# Tuning a minibinder for a TerB family protein

The target is a TerB family tellurite resistance protein from Bacteroidota.

Target sequence: MQNESYHLGLLHFVHLLVTVDGHIDERERAAILAIKKEENISDKVFHDFEMKAESASEPEIYTDGIAYFAAYTDEEKLAAFVHLYKLAEADASITNKEVRFLLYGLKATKISFEDVVLTAGMSGK

Starting binder, 76 residues: GLRRAYRLFLEFVETRDVRVARRFRREVERSERYWPPRARAIMRILAERVEDELAGDPEANLFFDFLANPDKLFNQ

Backbone model:
Amino acid sequence: MQNESYHLGLLHFVHLLVTVDGHIDERERAAILAIKKEENISDKVFHDFEMKAESASEPEIYTDGIAYFAAYTDEEKLAAFVHLYKLAEADASITNKEVRFLLYGLKATKISFEDVVLTAGMSGK
Amino acid sequence: GLRRAYRLFLEFVETRDVRVARRFRREVERSERYWPPRARAIMRILAERVEDELAGDPEANLFFDFLANPDKLFNQ
Repeated sequence: MQNESYHLGLLHFVHLLVTVDGHIDERERAAILAIKKEENISDKVFHDFEMKAESASEPEIYTDGIAYFAAYTDEEKLAAFVHLYKLAEADASITNKEVRFLLYGLKATKISFEDVVLTAGMSGK
Repeated sequence: GLRRAYRLFLEFVETRDVRVARRFRREVERSERYWPPRARAIMRILAERVEDELAGDPEANLFFDFLANPDKLFNQ
């Protein structure tokens, strides 16, 4: 288990993105579980975050997410943004708030949007 | 392509220059059909926000002001 801090930071930002409009739908929950599987996030880490998400305030989740993310390498930042980009709805269903969240993060971290898009496309999945 | 369009968008964030906005819009129109659907949808939203800012829309102005200072989002 080599990336618990990476997993926790990712879960914080994934939560913030999917709840930006106030609630999680079935499609978004399935996407979160796909991220868990793809990253091999342990059941314990995932469960611990779910408990936090039910009890902690949104500002607390935001503040803690920033702290985890500040310790990310450039590779971890890119990988995290690939996940966040994939979670954002394609086409007409993507919301202004989702785009705002994603773009603020990319600009703050200086991660290139085109690198995220290219990296996501290379996976083919 | 997408690299140039995003670069022009970031230049507009900093300059709010109508000439940069026109170049950005043209780049989107010329290139968007070649972009993955998710990227195209995102860039279309950005193009709409640029036009709203030029029209003086206060929600767009807030969007660009926060984007120019993104540390506000990450610094509580």

Every structure and binding outcome here is a computed prediction rather than a measurement.

## I42N/F74L

Is I42N/F74L positive, negative or null for affinity?

Result: Strongly negative, by prediction. The variant finds no reliable binding pose, so the starting design remains the incumbent, the best so far. Binder I42 normally nestles among target Y85, I94, V99 and F113, while binder F74 meets target I66 and A108. Polar asparagine seems ill suited to the greasy pocket around position 42, though either replacement could be responsible.

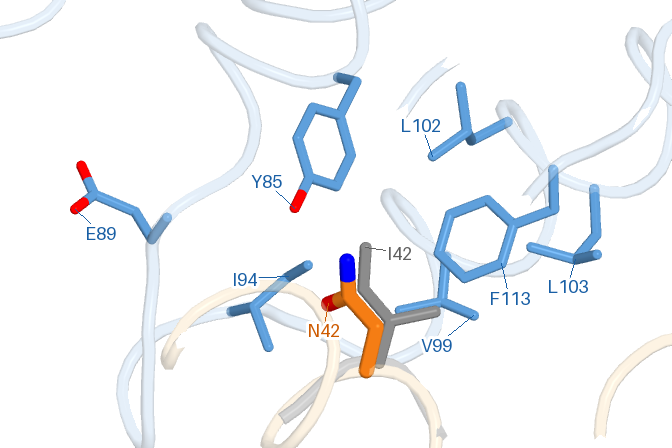
I42N overlaid on the earlier pose near target Y85, I94, V99 and F113, with the old side chain gray, the new one orange and target residues blue. Here and below, any dashes link polar atoms that lie close in one sampled model; the text goes by what most predictions agree on, which may be fewer bonds.

## F66Y/D71E/L73I

Could you tell me whether F66Y/D71E/L73I improves affinity?

Result: No, predicted affinity is steady, and the incumbent stays. Binder Y66 leans on target Y104 as phenylalanine did, and position 71 still has no lasting contact. Binder I73 keeps leucine's contacts with target Y62 and Y104 but drops its backbone hydrogen bond to Y62.

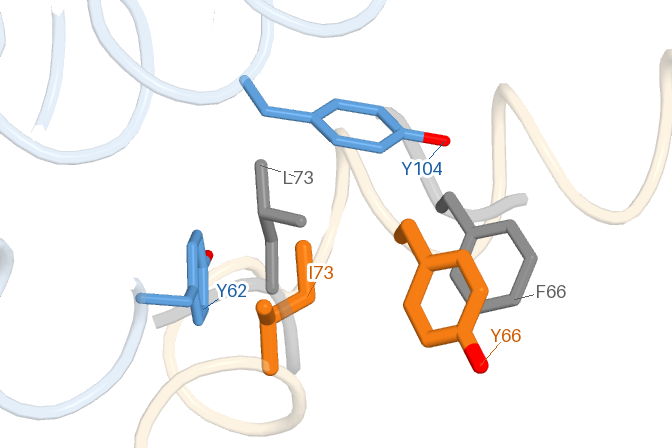
L73I and F66Y beside target Y62 and Y104.

## Y6I/L67V/L73I

Does Y6I/L67V/L73I reduce affinity?

Result: Yes, the prediction falls sharply, with no dependable pose. Binder Y6 had covered target L103 and F113, and binder L67 had reached target L103, Y104 and K107. Since L73I was just tolerated, suspicion falls on the other replacements, whose smaller, beta-branched side chains may leave L103 poorly covered.

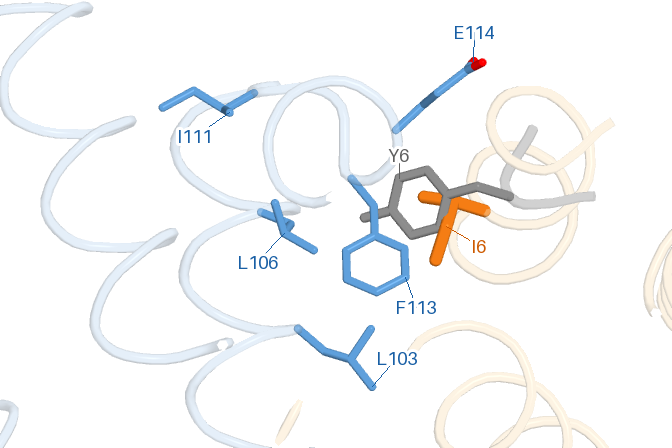
Y6I near target L103, L106 and F113.

## V13A/R25L/F66L

What's the binding verdict on V13A/R25L/F66L?

Result: Indifferent, with no real change predicted. Binder V13 only grazed target K107, and neither A13 nor either side chain at 25 holds a steady contact. Binder L66 shifts from target Y104 to R100, suggesting that position 66 does not need a ring.

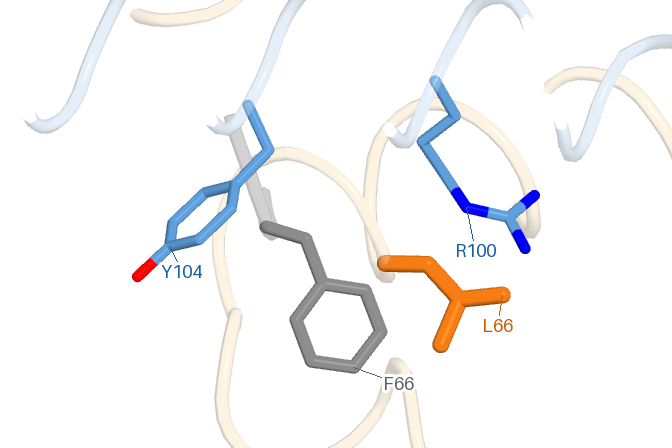
F66L with target R100 and Y104.

## Y6H/F63Y/F66Y

How does Y6H/F63Y/F66Y rate for affinity?

Result: Null, most likely, in the prediction. Binder H6 gives up target L103 but keeps F113, hydrogen bonds to its backbone and adds L106 and S112. Binder Y63 retains target R100 and reaches N96, while binder Y66 turns toward R100. Binder L67 and P70 both lose target K107, so gains and losses may cancel.

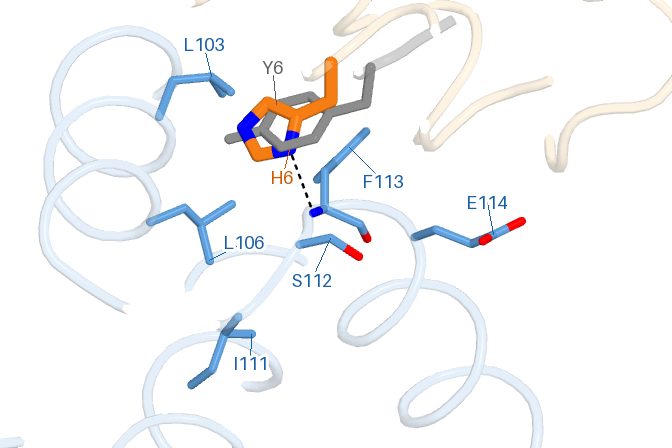
Y6H among target L103, L106, S112 and F113.

## A39E/F63D/L67A

Does A39E/F63D/L67A make for a tighter binder?

Result: No, predicted affinity drops steeply, and no convincing complex forms. Binder A39 had fitted against target F113 and V117, its backbone hydrogen bonded to Y85, and glutamate probably brings unwelcome bulk and charge there. The other replacements remove the binder's ring beside target R100 and its leucine against L103, Y104 and K107, so the blame cannot be narrowed.

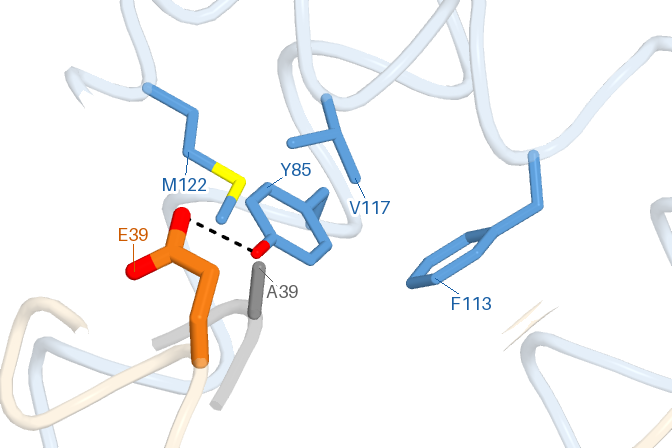
A39E near target Y85, F113 and V117.

## L10D/I42R/L67M

Does L10D/I42R/L67M weaken binding?

Result: Yes, heavily, according to a prediction that yields no trustworthy pose. Binder L10 had rested against target K107, and binder L67 against L103, Y104 and K107. Aspartate at 10 could in principle pair with that lysine, but arginine at 42 brings a charge to the hydrophobic pocket of target Y85, I94, V99 and F113. As with I42N, a mismatch there is plausible but not isolated.

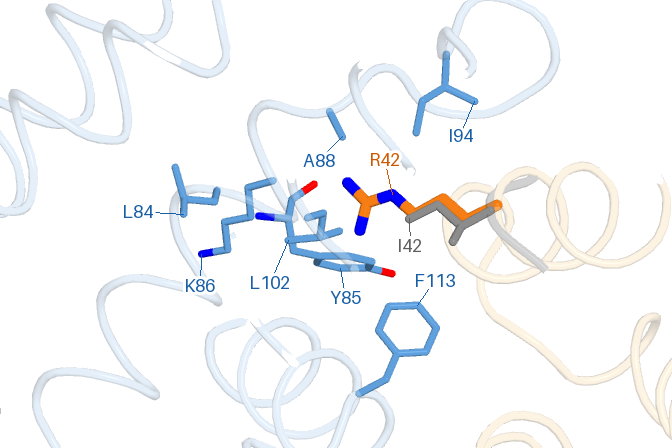
I42R overlaid on the earlier pose near target Y85, I94, L102 and F113.

## D65E/F66E/K72E

What's the verdict on D65E/F66E/K72E?

Result: Indifferent, as predicted binding hardly moves. Binder E66 stays against target Y104, hydrogen bonds to it and forms a salt bridge with R100. Position 65 remains out of contact, position 72 loses a faint touch on target Y62, and binder L73 loses its backbone hydrogen bond to Y62. The new salt bridge brings no net gain, perhaps because solvent competes for these charges.

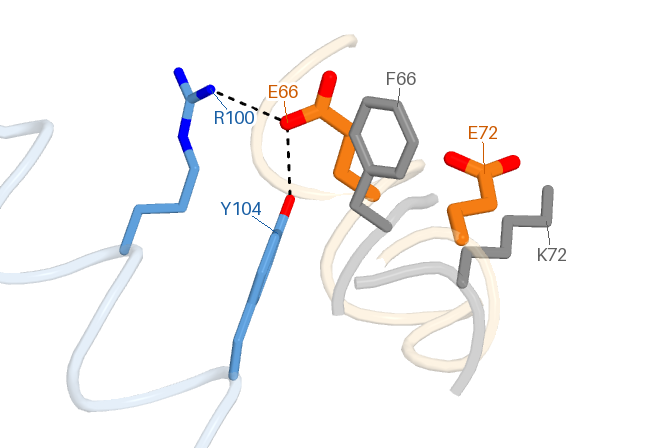
F66E and K72E, with target R100 and Y104.

## R38Y/M43Y

Is R38Y/M43Y a positive, negative or null change?

Result: Negative, with plainly weaker binding predicted. Binder Y38 keeps target Y85 and gains A88, E89 and I94, but loses arginine's contact with K86 and its hydrogen bond to the Y85 backbone. Binder Y43 still meets target F113, yet binder L2 and A39 lose that residue and binder Y6 loses target L103. The larger ring at 43 may be crowding its neighbors away.

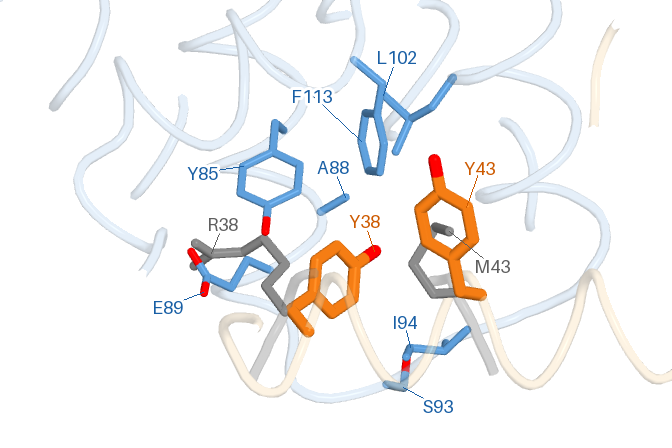
R38Y and M43Y near target Y85, E89, I94 and F113.

## F9L/F66R/F74Y

Can you tell me whether F9L/F66R/F74Y improves affinity?

Result: Yes, predicted affinity improves, and this variant becomes the incumbent. Binder Y74 leaves target I66 and A108 for L16, E58 and Y62, a mixed surface that may suit a ring with a hydroxyl. Binder L9 now brushes target L103, and binder R49 and F63 gain target N96. Binder R66 moves from target Y104 to R100 despite their like charges, while binder L67 and P70 lose target K107. No single replacement can be credited.

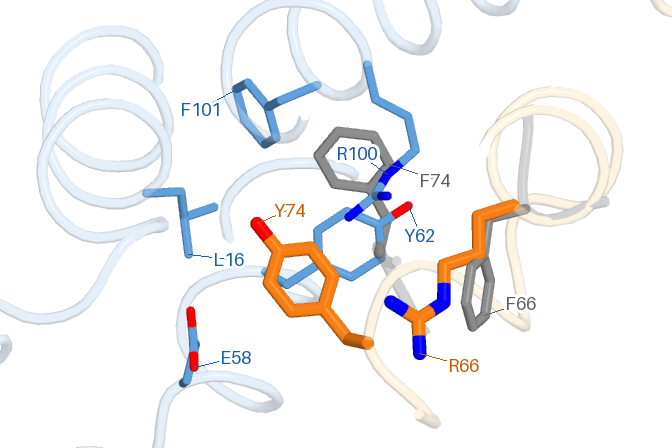
F74Y and F66R, the old binder overlaid on the new pose, with target L16, E58, Y62 and R100.

## L2A/R38S/Y74F

Does L2A/R38S/Y74F lower affinity?

Result: Yes, the predicted loss is large, with no settled pose. Binder L2 had covered target F113, E114 and V117. Binder R38 had lain along target Y85, K86 and A90, hydrogen bonding to the A88 backbone. Shortening both probably strips cover from this end of the interface, although binder Y74, beside target L16, E58 and Y62, also loses its hydroxyl.

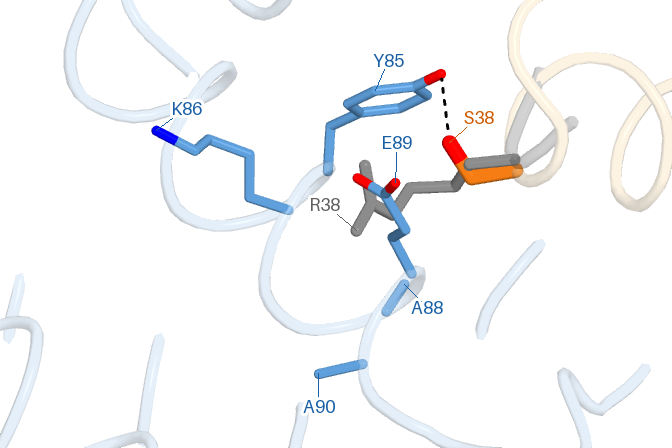
R38S near target Y85, K86, A88 and A90.

## L46F/Y74F

Where does L46F/Y74F leave binding?

Result: About where it was, by prediction, so the incumbent stands. Binder F46 meets target V99 and L103 just as leucine did. Binder F74 keeps target L16 and Y62 and trades E58 for F101. The hydroxyl at 74 looks dispensable, which points to L2A or R38S as the likelier cause of the previous collapse.

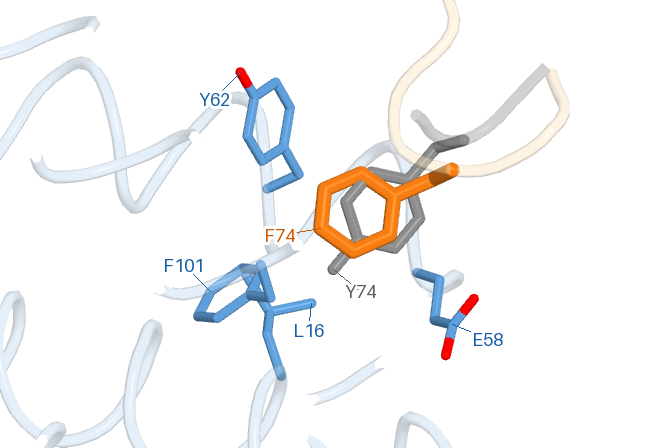
Y74F with target L16, E58, Y62 and F101.

## A39L/F63M/L73K

How would you rate A39L/F63M/L73K for affinity?

Result: Very negative, most likely, as the prediction finds no credible pose. Binder F63 had contacted target N96 and R100, while binder L73 only skimmed Y62 and R100. Binder A39 had sat close against target Y85, F113 and V117. Both leucine and glutamate at 39 accompany a collapse, hinting at limited room, but both variants also remove the ring at 63.

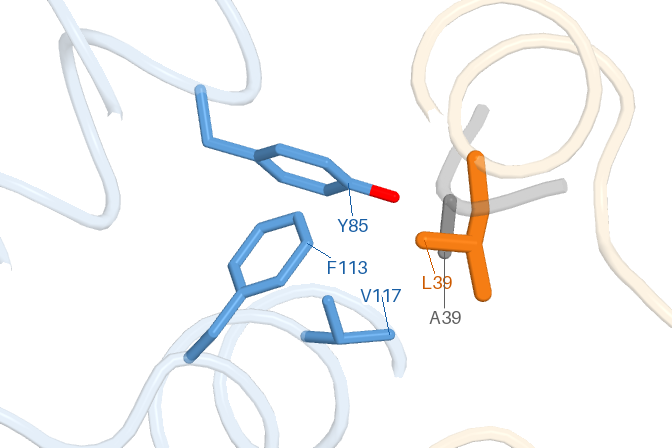
A39L against target Y85, F113 and V117.

## R38F/I45V

Does R38F/I45V improve affinity?

Result: No, predicted affinity holds level. Binder F38 keeps target Y85 and exchanges K86, A90 and a hydrogen bond for contacts with A88, E89 and I94. The shorter binder V45 keeps target V99 but loses I94. Since this ring at 38 makes the same contacts as tyrosine did, M43Y looks the likelier culprit in R38Y/M43Y.

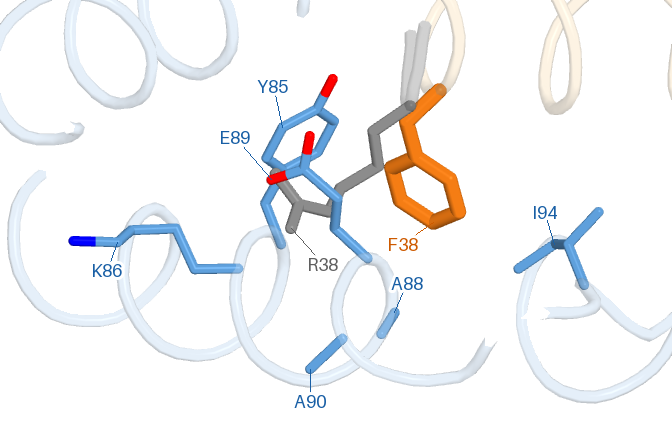
R38F near target Y85, A88, E89 and I94.

## L67F/P70A

Does L67F/P70A reduce affinity?

Result: No, it raises predicted affinity, and both replacements enter the new incumbent. Binder F67 holds target L103 and Y104 and swaps R100 for K107, whose long aliphatic stem can suit a ring. Binder A70 touches target Y104 as proline did, and the backbone of binder F63 gains a hydrogen bond to Y104. Together the replacements may seat the end of the binder's fourth helix better.

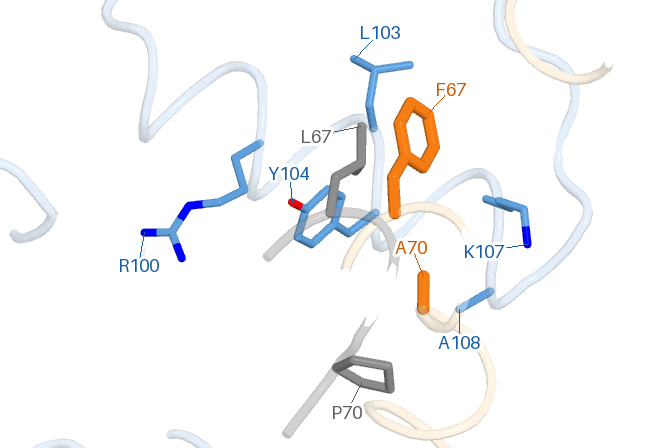
L67F and P70A with target R100, L103, Y104 and K107.

## R49L/F67L/L73P

What's the binding verdict on R49L/F67L/L73P?

Result: Favorable, with stronger binding predicted, making this the incumbent. Binder L49 trades a hydrogen bond to target N96 for packing against N96 and R100, and removes a positive charge near that arginine. Binder L67 keeps target L103 and K107, loses Y104 and adds a backbone hydrogen bond to K107. Binder P73 sheds leucine's faint contacts, while binder A70 gains target K107 and A108. The credit cannot be divided, but the ring at 67 is evidently not essential.

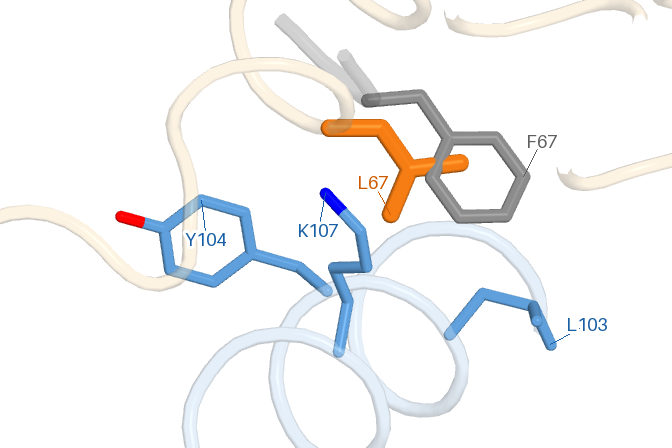
F67L beside target L103, Y104 and K107.

## L46A/A70P

Is L46A/A70P positive, negative or null?

Result: Null, as far as the prediction goes, so neither replacement is kept. Binder A46 scarcely reaches target V99 and L103, but binder L9 and F63 close in on L103, possibly compensating. Binder P70 matches alanine's contacts with target Y104, K107 and A108. Target K107 loses a hydrogen bond from binder A68 and a salt bridge from binder D71, at no evident net cost.

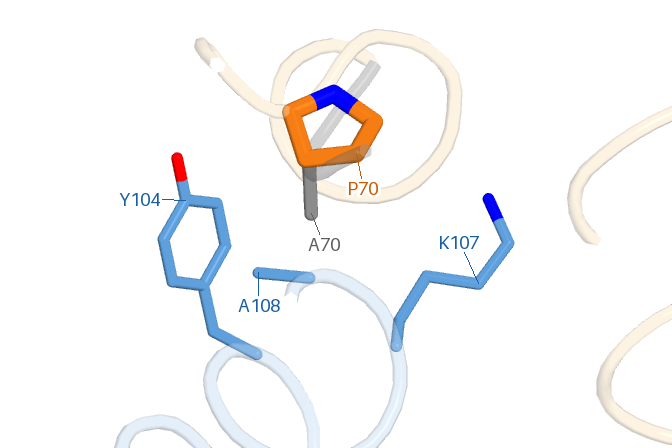
A70P with target Y104, K107 and A108.

## The best design and what this target wants

The best design carries F9L/R49L/F66R/P70A/L73P/F74Y, with position 67 back at leucine. It is predicted to bind far better than the start, with a confidently modelled interface.

Final binder: GLRRAYRLLLEFVETRDVRVARRFRREVERSERYWPPRARAIMRILAELVEDELAGDPEANLFFDRLANADKPYNQ

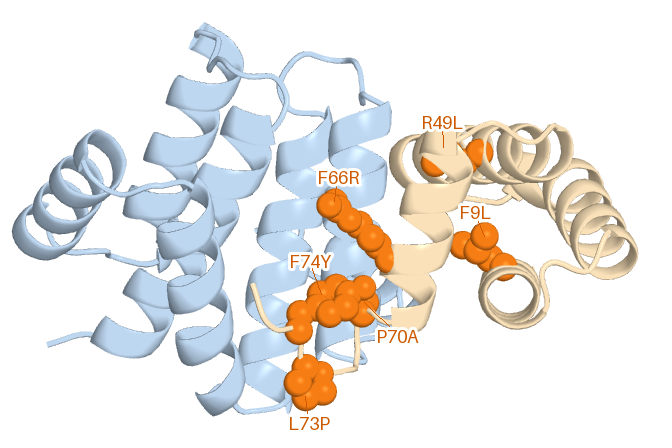
The final complex, target pale blue and binder pale orange, with side chains that differ from the start as orange spheres.

The predictions favor hydrophobic cover over target Y85, I94, V99, L103, F113 and V117. At its center the binder keeps a small A39, a greasy I42 and a flexible M43, flanked by L2 and a ring at 6, either tyrosine or histidine. Position 38 appears to want a large side chain, arginine or phenylalanine, while 45 and 46 accept smaller nonpolar ones.

Along target N96, R100, Y104 and K107, the favored binder has leucine at 49, a ring at 63, leucine or phenylalanine at 67, and alanine or proline at 70. Salt bridges line the interface, joining binder R3 to target E114, R38 to E89, E59 to R100, and both E14 and D71 to K107. Position 66 accepts very varied chemistry, and 73 and 74 hold no steady target contact in the final model.

As every variant combined replacements, the warnings are inferences. The predictions argue against polar or charged residues at 42, extra bulk at 39 or 43, and shrinking 2, 38 or 67.